# Design review: a minibinder against a Mesorhizobium DUF1403 family protein

The starting design was a 67-residue minibinder that laid two helices against a mostly helical surface of its target, a DUF1403 family protein from Mesorhizobium.

Target sequence: MVLATGDVAPTPWRDRQAALGDLRRRVAIQSSVDAADGVRARRILFALGEPPADLLAALDALDRFERAIVECDDPSVIEARRLNCLAVLDRLAANGQPRASC

Starting binder sequence: SIRERLIQELIENLMELLAVNKAILNKKQEMKRRGATGKSRRELKKLKKQRARLEKKIEELFAILRA

Co-folded model of the target and the binder:
């Protein structure tokens, strides 16, 4: 590819998978919410360039999970929200996996 | 685009809600340790009203963006 210097996409599939993996690991072990870390996580989600519906689902799941932590909800509620957030992130990772049709 | 601006606004409001929720938790812990006062009860009530306003705004933004 010898096209103009601006042709390369800023978010290659490999970088996307690494970012989703990082978000997944963060959610899997998260026990508290730090404001700066929360902003960083949401910036990463926004930068992925997901379709709007997928981005909104991830933002909603992350919000529900982190609010349960901050509000000191029952541990079973926190874990249910964690699992839902992980499932959403796994769905995003699967949707980004290319399968050539031809 | 308008949609991108609304998503950015949603993110900002979600982060503000987390900060308010953290402030509420901190206030409740302080009141448990030091005892509740009229001042601390008024401050907690103000934070809870701010939380309610943010929650309503966030619900509205989600509704607009999902339509």
């Amino acid at each position: 590819m010898v096209l103009a210097t601006g042709d390369v996409a800023p978010t290659p599939w490999r970088d996307r998978q690494a970012a989703l993996g990082d978000l997944r690991r963060r959610v899997a072990i998260q026990s508290s919410v730090d404001a700066a870390d929360g902003v960083r996580a949401r910036r990463i989600l926004f930068a992925l360039g997901e379709p709007p519906a997928d981005l909104l689902a991830a933002l909603d799941a992350l919000d529900r999970f982190e609010r349960a932590i901050v509000e000191c909800d029952d541990p079973s509620v926190i874990e249910a929200r964690r699992l839902n957030c992980l499932a959403v992130l796994d769905r995003l990772a699967a949707n980004g996996q290319p399968r050539a049709s031809c | 685009s308008i949609r991108e601006r609304l998503i950015q606004e949603l993110i900002e409001n979600l982060m503000e809600l987390l900060a308010v929720n953290k402030a509420i938790l901190n206030k409740k812990q302080e009141m448990k340790r030091r005892g509740a006062t009229g001042k601390s009860r008024r401050e907690l009530k103000k934070l809870k009203k701010q939380r309610a306003r943010l929650e309503k705004k966030i619900e509205e933004l989600f509704a607009i963006l999902r339509a």

All structures and binding changes described here were computed, and none was measured in the lab.

On the binder's first helix, Ile7, Ile11 and Leu14 covered a patch formed by target Phe46, Leu59 and Asp63. Further along, Met15 lay against target Val39 and Arg42, Asn21 met target Val70, and Lys22 hydrogen-bonded to the backbone of target Val33. On the second helix, Phe62 and Leu65 rested on target Leu56, while Glu55 and Arg66 formed salt bridges with target Arg67 and Asp60, respectively. Each mutant was built on and compared with the baseline, the best design up to that point.

## Met15Arg

Met15, on the binder's first helix, lay against target Val39 and Arg42. Versus the baseline, Met15Arg was predicted to bind far worse. The mutant could not be placed reliably on the target. A positive charge next to target Arg42 may have been repelled, and arginine is a poor partner for a valine.

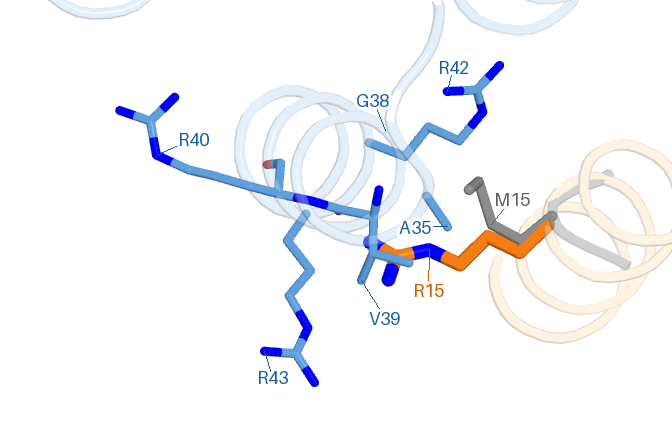
Met15Arg laid onto the earlier design's pose near target Val39, Arg42 and Arg43, with the old side chain gray, the new one orange and target residues blue. In every panel, a dashed line is a polar contact in that particular model; only those that persist from model to model count as bonds in the text.

## Met15Glu/Asn21Lys

This mutant put charges in place of Met15, beside target Val39 and Arg42, and Asn21, beside target Val70. Judged against the baseline, its predicted hold on the target was looser. No dependable pose emerged, so there was no evidence that the glutamate paired with target Arg42. Lost nonpolar contact at position 15 is plausible, but either mutation could have been responsible.

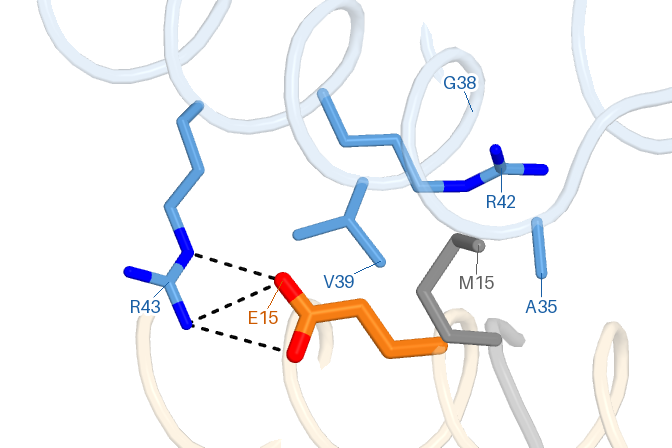
Met15Glu with target Val39, Arg42 and Arg43.

## Arg66Asn

Arg66, at the end of the binder's second helix, formed a salt bridge with target Asp60. Put simply, Arg66Asn was predicted to make the binder stick far less tightly. Its placement became uncertain. Short, neutral asparagine cannot reproduce the charge pair, which suggests that the bridge helped anchor this helix.

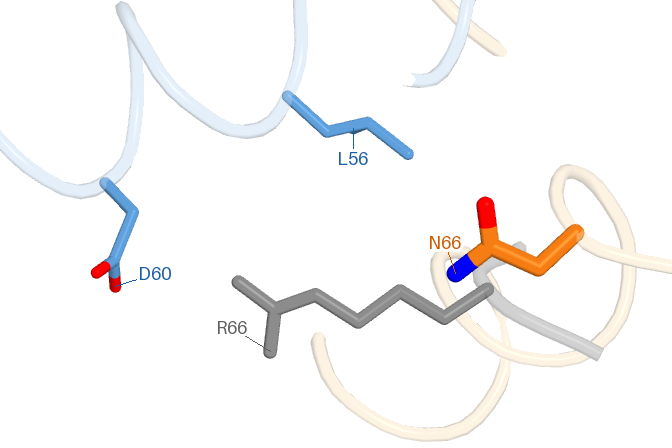
Arg66Asn with target Leu56 and Asp60.

## Lys22Leu

Lys22 reached from the binder's first helix to the backbone of Val33, in a target loop. The Lys22Leu mutant was expected to bind more avidly than the baseline, and it became the new baseline. Leucine gave up the hydrogen bond and settled against target Val33 and Ala35, while binder Gln8 gained contact with target Phe46. These small nonpolar neighbors probably suited a hydrocarbon side chain better than a charged one.

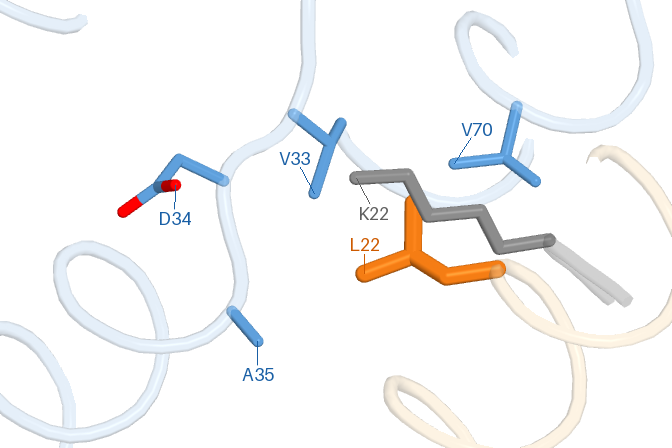
Lys22Leu with target Val33, Asp34 and Ala35.

## Phe62Lys

Phe62, on the binder's second helix, sat against target Leu56, Leu59 and Asp60. When binding was computed for Phe62Lys, it was far weaker than for the baseline. Lysine still touched target Leu56 and formed a salt bridge with target Asp60, but no longer reached target Leu59. Binder Leu14 also lost target Asp63. The new charge pair apparently could not replace the ring's broad nonpolar surface.

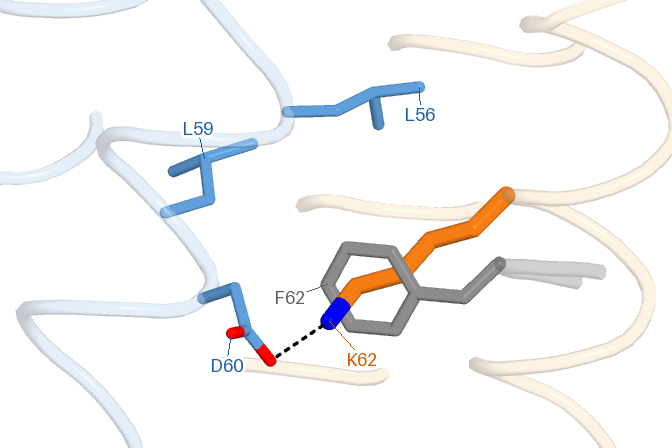
Phe62Lys with target Leu56, Leu59 and Asp60.

## Met15Phe/Phe62Trp

Larger side chains replaced Met15, which now touched target Val39, and Phe62, which touched target Leu56, Leu59 and Asp60. Carrying both, the binder was predicted to bind worse than the baseline. The pose shifted, with Phe15 against target Arg42 and Trp62 against target Leu56 and Ala57. Binder Ile7 and Gln8 left target Phe46, and binder Ile11 left target Leu59, although other contacts formed. Extra bulk at either site may have pushed the helices out of their earlier fit.

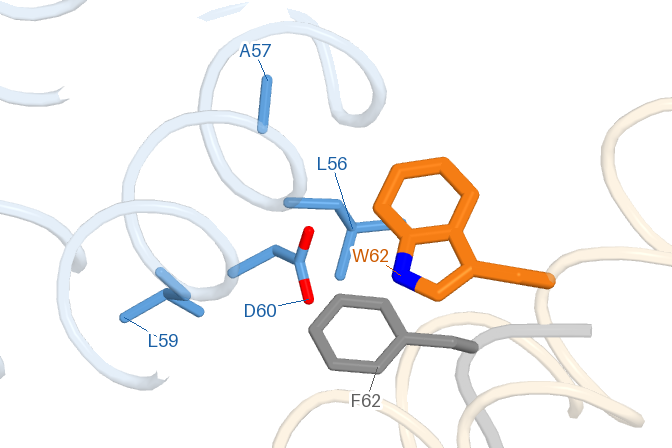
Phe62Trp with target Leu56, Ala57, Leu59 and Asp60.

## Leu17Tyr/Arg66Leu

Leu17, on the binder's first helix, leaned on target Arg67, and binder Arg66 paired with target Asp60. Versus the baseline, Leu17Tyr/Arg66Leu was modelled as binding far worse. The complex was too uncertain to read contacts from. Removal of the salt bridge would fit the Arg66Asn result, though the tyrosine's share could not be separated out.

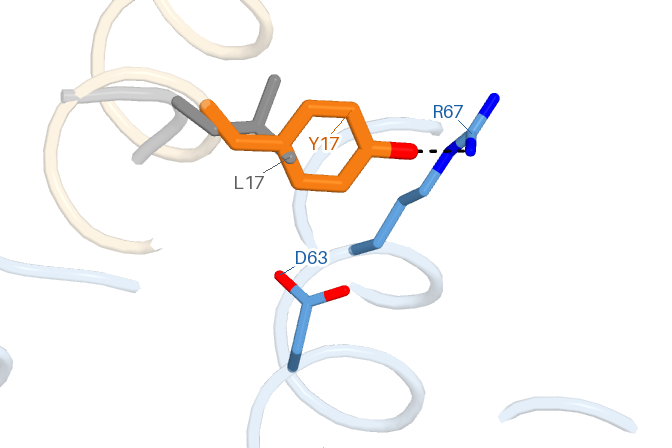
Leu17Tyr with target Asp63 and Arg67.

## Leu10Ser/Asn21Asp

On the binder's first helix, Leu10 only grazed target Leu56 and Leu59, while Asn21 met target Val70. Judged against the baseline, this mutant's computed hold was far looser, and it had no well-defined position on the target. Serine may have thinned the helix's nonpolar face, or aspartate may have been repelled by nearby target Glu71. Both residues are also weak helix formers.

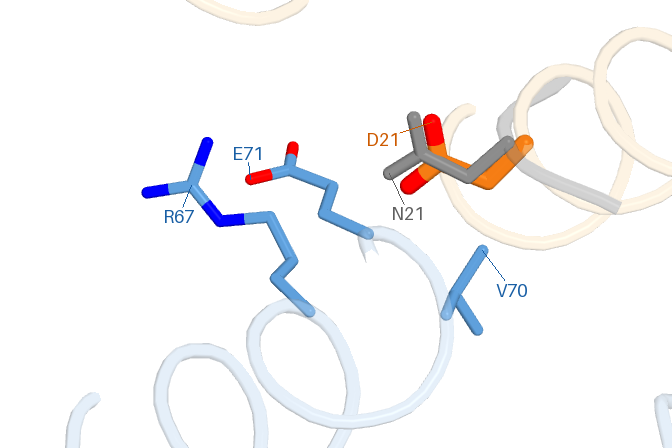
Asn21Asp laid onto the earlier design's pose, with target Arg67, Val70 and Glu71.

## Asn21Asp/Glu55Ser

Binder Asn21 touched target Val70, and Glu55, on the binder's second helix, bridged to target Arg67 while lying near the like charge of target Glu71. In short, Asn21Asp/Glu55Ser was predicted to make the binder stick far less tightly. No trustworthy arrangement was found. This mutant shared Asn21Asp with the previous one, casting suspicion on an acid at that position, but the mutation was never tested alone.

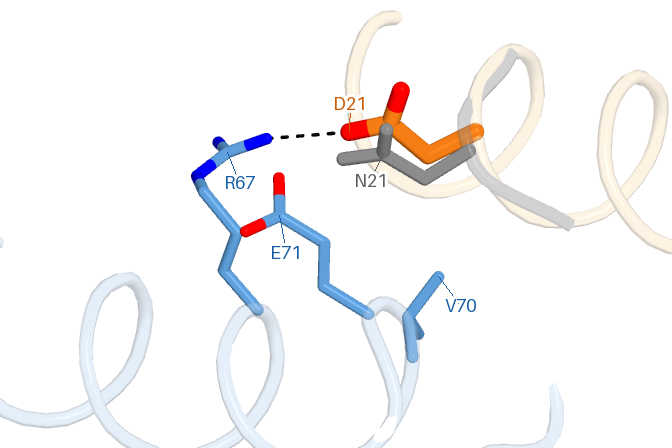
Asn21Asp with target Arg67, Val70 and Glu71.

## Leu25Ile

Leu25, late in the binder's first helix, made only glancing contact with target Val70. The Leu25Ile mutant was expected to bind less avidly than the baseline. Isoleucine actually made fuller contact with that valine, so the contacts did not explain the result.

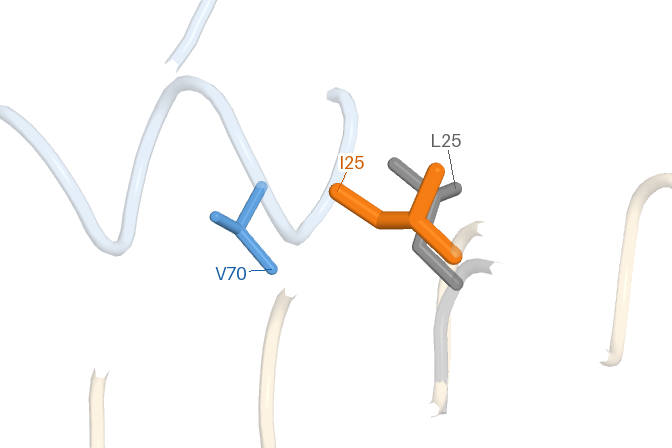
Leu25Ile with target Val70.

## Leu18Asp/Glu55Asp

Leu18, on the binder's first helix, lay against target Val33 and Gly38, and binder Glu55 paired with target Arg67. Modelled binding for Leu18Asp/Glu55Asp was weaker than for the baseline. Asp18 touched target Val39 and formed a salt bridge with target Arg42, while Asp55 kept the bridge to target Arg67. However, the pose shifted, taking binder Ile7 and Gln8 off target Phe46 and binder Ile11 off target Leu59. The added charge pair probably did not repay the disturbed nonpolar packing.

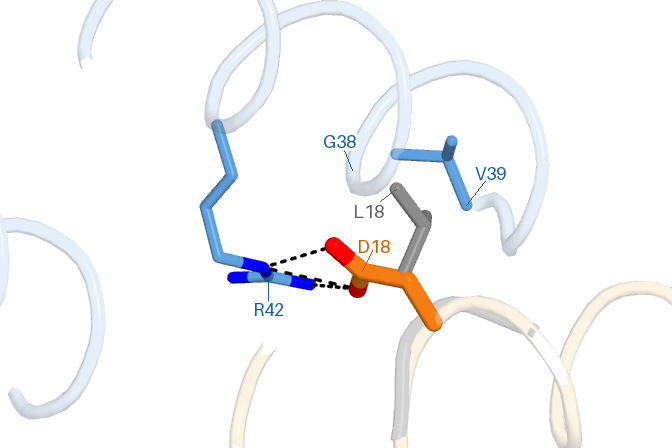
Leu18Asp with target Gly38, Val39 and Arg42, the old binder laid onto the new pose.

## Ile7Met

Ile7, early in the binder's first helix, rested on target Phe46. Carrying Ile7Met, the binder was predicted to bind worse than the baseline. Methionine kept that contact and also reached target Leu55 and Leu56, but binder Asn21 lost touch with target Val70. The longer, more flexible side chain may have cost more to hold in place than its added contacts returned.

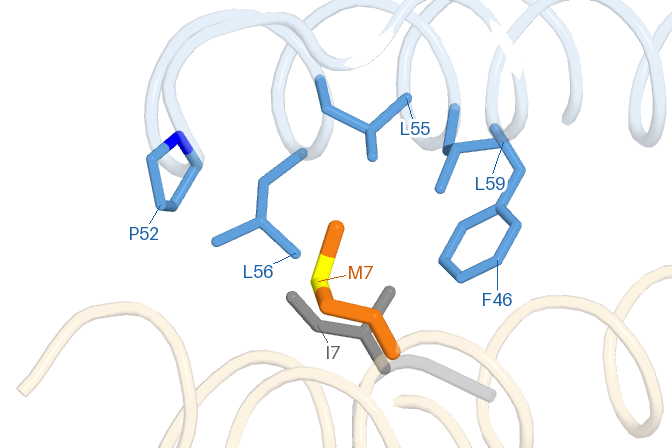
Ile7Met with target Phe46, Leu55 and Leu56.

## Leu22Tyr/Leu25Phe

Aromatic residues replaced Leu22, which sat on target Val33 and Ala35, and Leu25, which brushed target Val70. Versus the baseline, the mutant was computed to bind far worse. Tyr22 retained only target Ala35, Phe25 found no consistent partner, and binder Gln8 left target Phe46. A new salt bridge from binder Glu59 to target Arg67 did not compensate. One or both rings were probably too large for this end of the site.

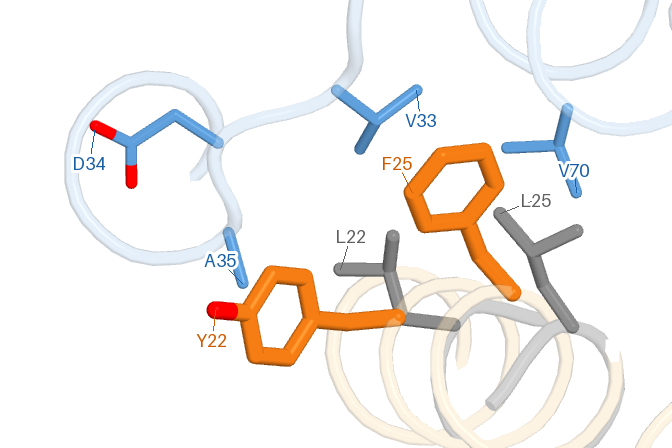
Leu22Tyr/Leu25Phe with target Val33, Ala35 and Val70.

## Gln8Val/Leu18His

On the binder's first helix, Gln8 touched target Phe46, and Leu18 touched target Val33 and Gly38. Judged against the baseline, the mutant's predicted hold was far looser. Its docking was too uncertain to assign contacts. As with Leu18Asp, a polar residue may have been unsuited to the leucine's nonpolar surroundings, though Gln8Val could also have contributed.

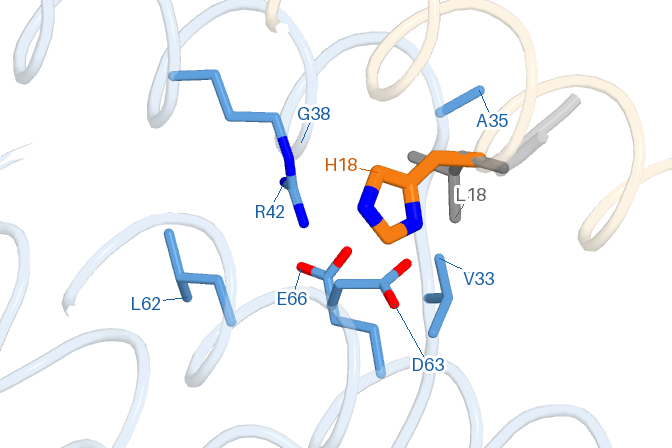
Leu18His with target Val33, Gly38, Arg42 and Glu66.

## Arg3Ile

Arg3, near the binder's amino terminus, lay against target Pro52. Put simply, Arg3Ile was predicted to leave the binder sticking about as before, and it was not carried forward. Isoleucine only skimmed the proline, while binder Ile7 gained contact with target Pro52 and Leu55. The arginine thus appeared dispensable, perhaps because these small changes offset each other.

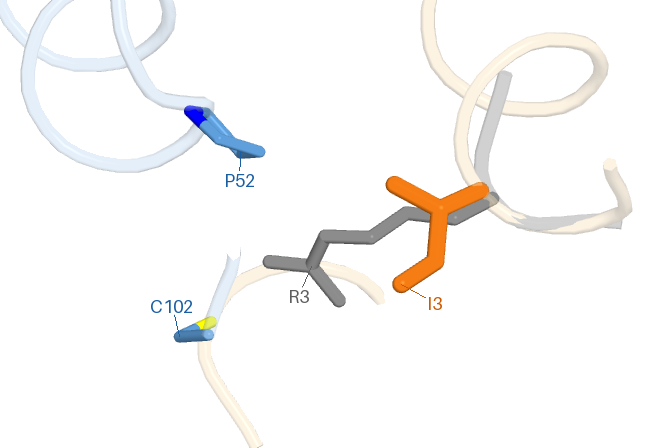
Arg3Ile with target Pro52 and Cys102.

## Glu4Thr/Asn21Arg

On the binder's first helix, Glu4 had no lasting contact with the target, and Asn21 touched target Val70. The Glu4Thr/Asn21Arg mutant was expected to bind far more avidly than the baseline, and both mutations were carried forward.

Arg21 formed a salt bridge with target Asp63 and lay along target Arg67 despite their like charges. Binder Leu25 closed onto target Val70, while binder Glu55 lost its bridge to target Arg67. Since Thr4 still had no regular partner, the arginine's long reach to an acidic residue is the likelier explanation, although neither mutation was tested alone.

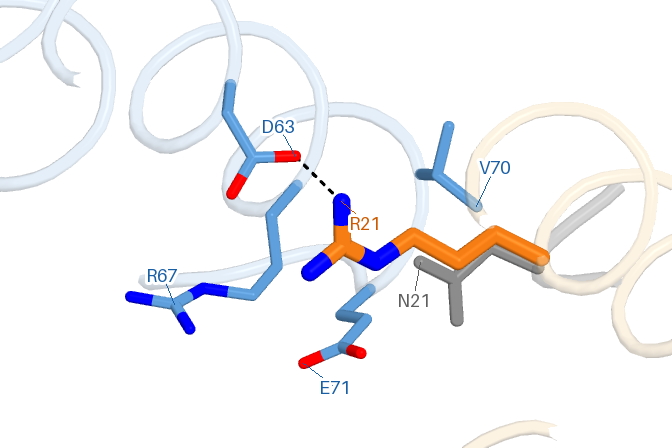
Asn21Arg with target Asp63, Arg67, Val70 and Glu71.

## Leu22Ile

Binder Leu22 still sat against target Val33 and Ala35. In the prediction, Leu22Ile bound about as strongly as the new baseline, so leucine stayed. Isoleucine touched the same residues, suggesting that this spot accepted an aliphatic side chain of that size with either branching pattern.

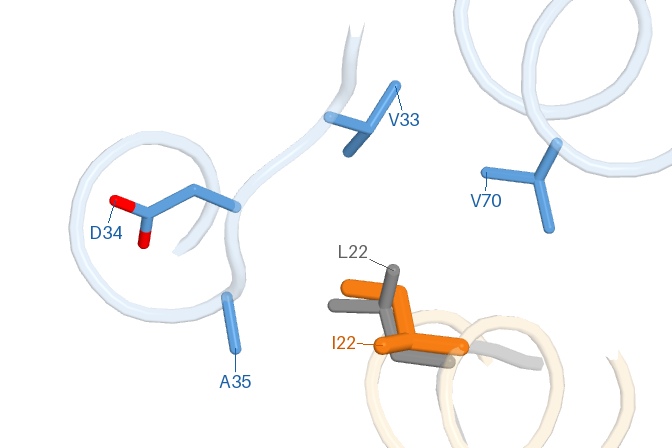
Leu22Ile with target Val33, Asp34 and Ala35.

## Arg3Thr/Met15Ile

In this baseline, binder Arg3 touched target Pro52, and binder Met15 touched target Val39 and Arg42. Carrying Arg3Thr/Met15Ile, the binder was predicted to bind better, and the mutant became the baseline. Thr3 scarcely reached the proline, Ile15 contacted only target Val39, and binder Ile7 gained target Leu55. The neutral Arg3Ile result hints that the benefit came from compact, nonpolar isoleucine at position 15, but a contribution from threonine could not be excluded.

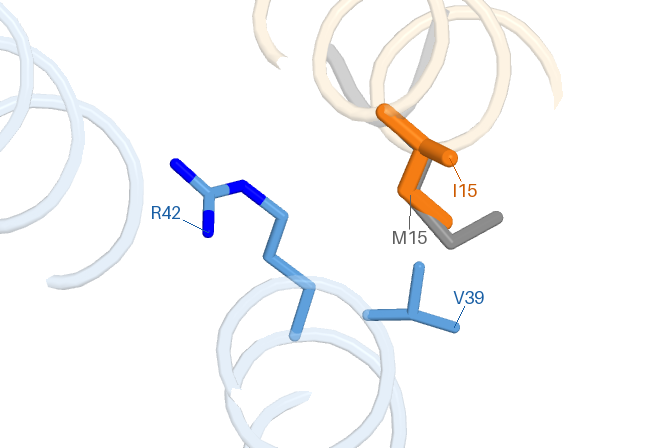
Met15Ile with target Val39 and Arg42.

## Arg3Thr/Glu4Thr/Met15Ile/Asn21Arg/Lys22Leu

The best design overall combined these five mutations and was predicted to bind far better than the start. In its confidently modelled interface, binder Arg21 bridged to target Asp63 and Glu71, and binder Arg51 also paired with that glutamate.

Final binder sequence: SITTRLIQELIENLIELLAVRLAILNKKQEMKRRGATGKSRRELKKLKKQRARLEKKIEELFAILRA

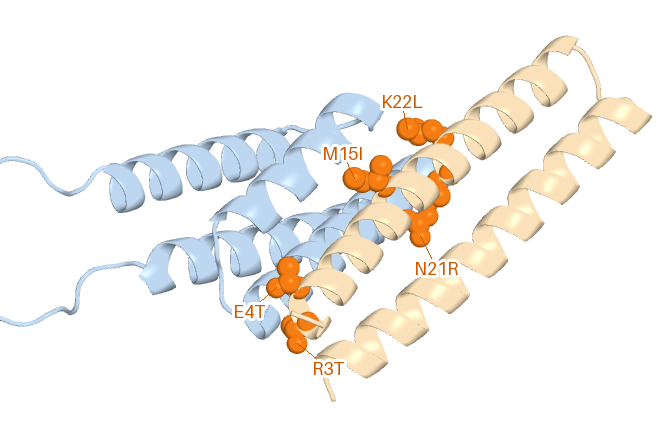
The whole final complex, with the target pale blue, the binder pale orange and side chains that differ from the start as orange spheres.

## What this target wants from a binder

The predictions favored a nonpolar stripe of medium-sized side chains along the binder's first helix. Ile7, Ile11 and Leu14 covered the patch around target Phe46, Leu55 and Leu59, with binder Gln8 alongside. Ile15 met target Val39, Leu18 and Leu22 covered the region of target Val33, Ala35 and Gly38, and Leu25 met target Val70. Isoleucine served as well as leucine at position 22, but not at 25. On the second helix, the favored design kept Phe62 over target Leu56 and Leu59, with binder Leu65 beside it.

Around that stripe, the predictions favored arginines facing the target's acids: binder Arg66 for target Asp60 and, most likely, binder Arg21 for target Asp63 and Glu71. Binder positions 3 and 4 appeared tolerant of change.

They disfavored mutants that removed binder Arg66, put charged or polar residues at 15, 18 or 62, placed aspartate at 21, or introduced larger aromatics at 15, 22, 25 or 62, though much of that evidence came from paired mutations. New salt bridges did not improve predicted binding when nonpolar packing was lost, and extra contacts alone did not ensure a gain.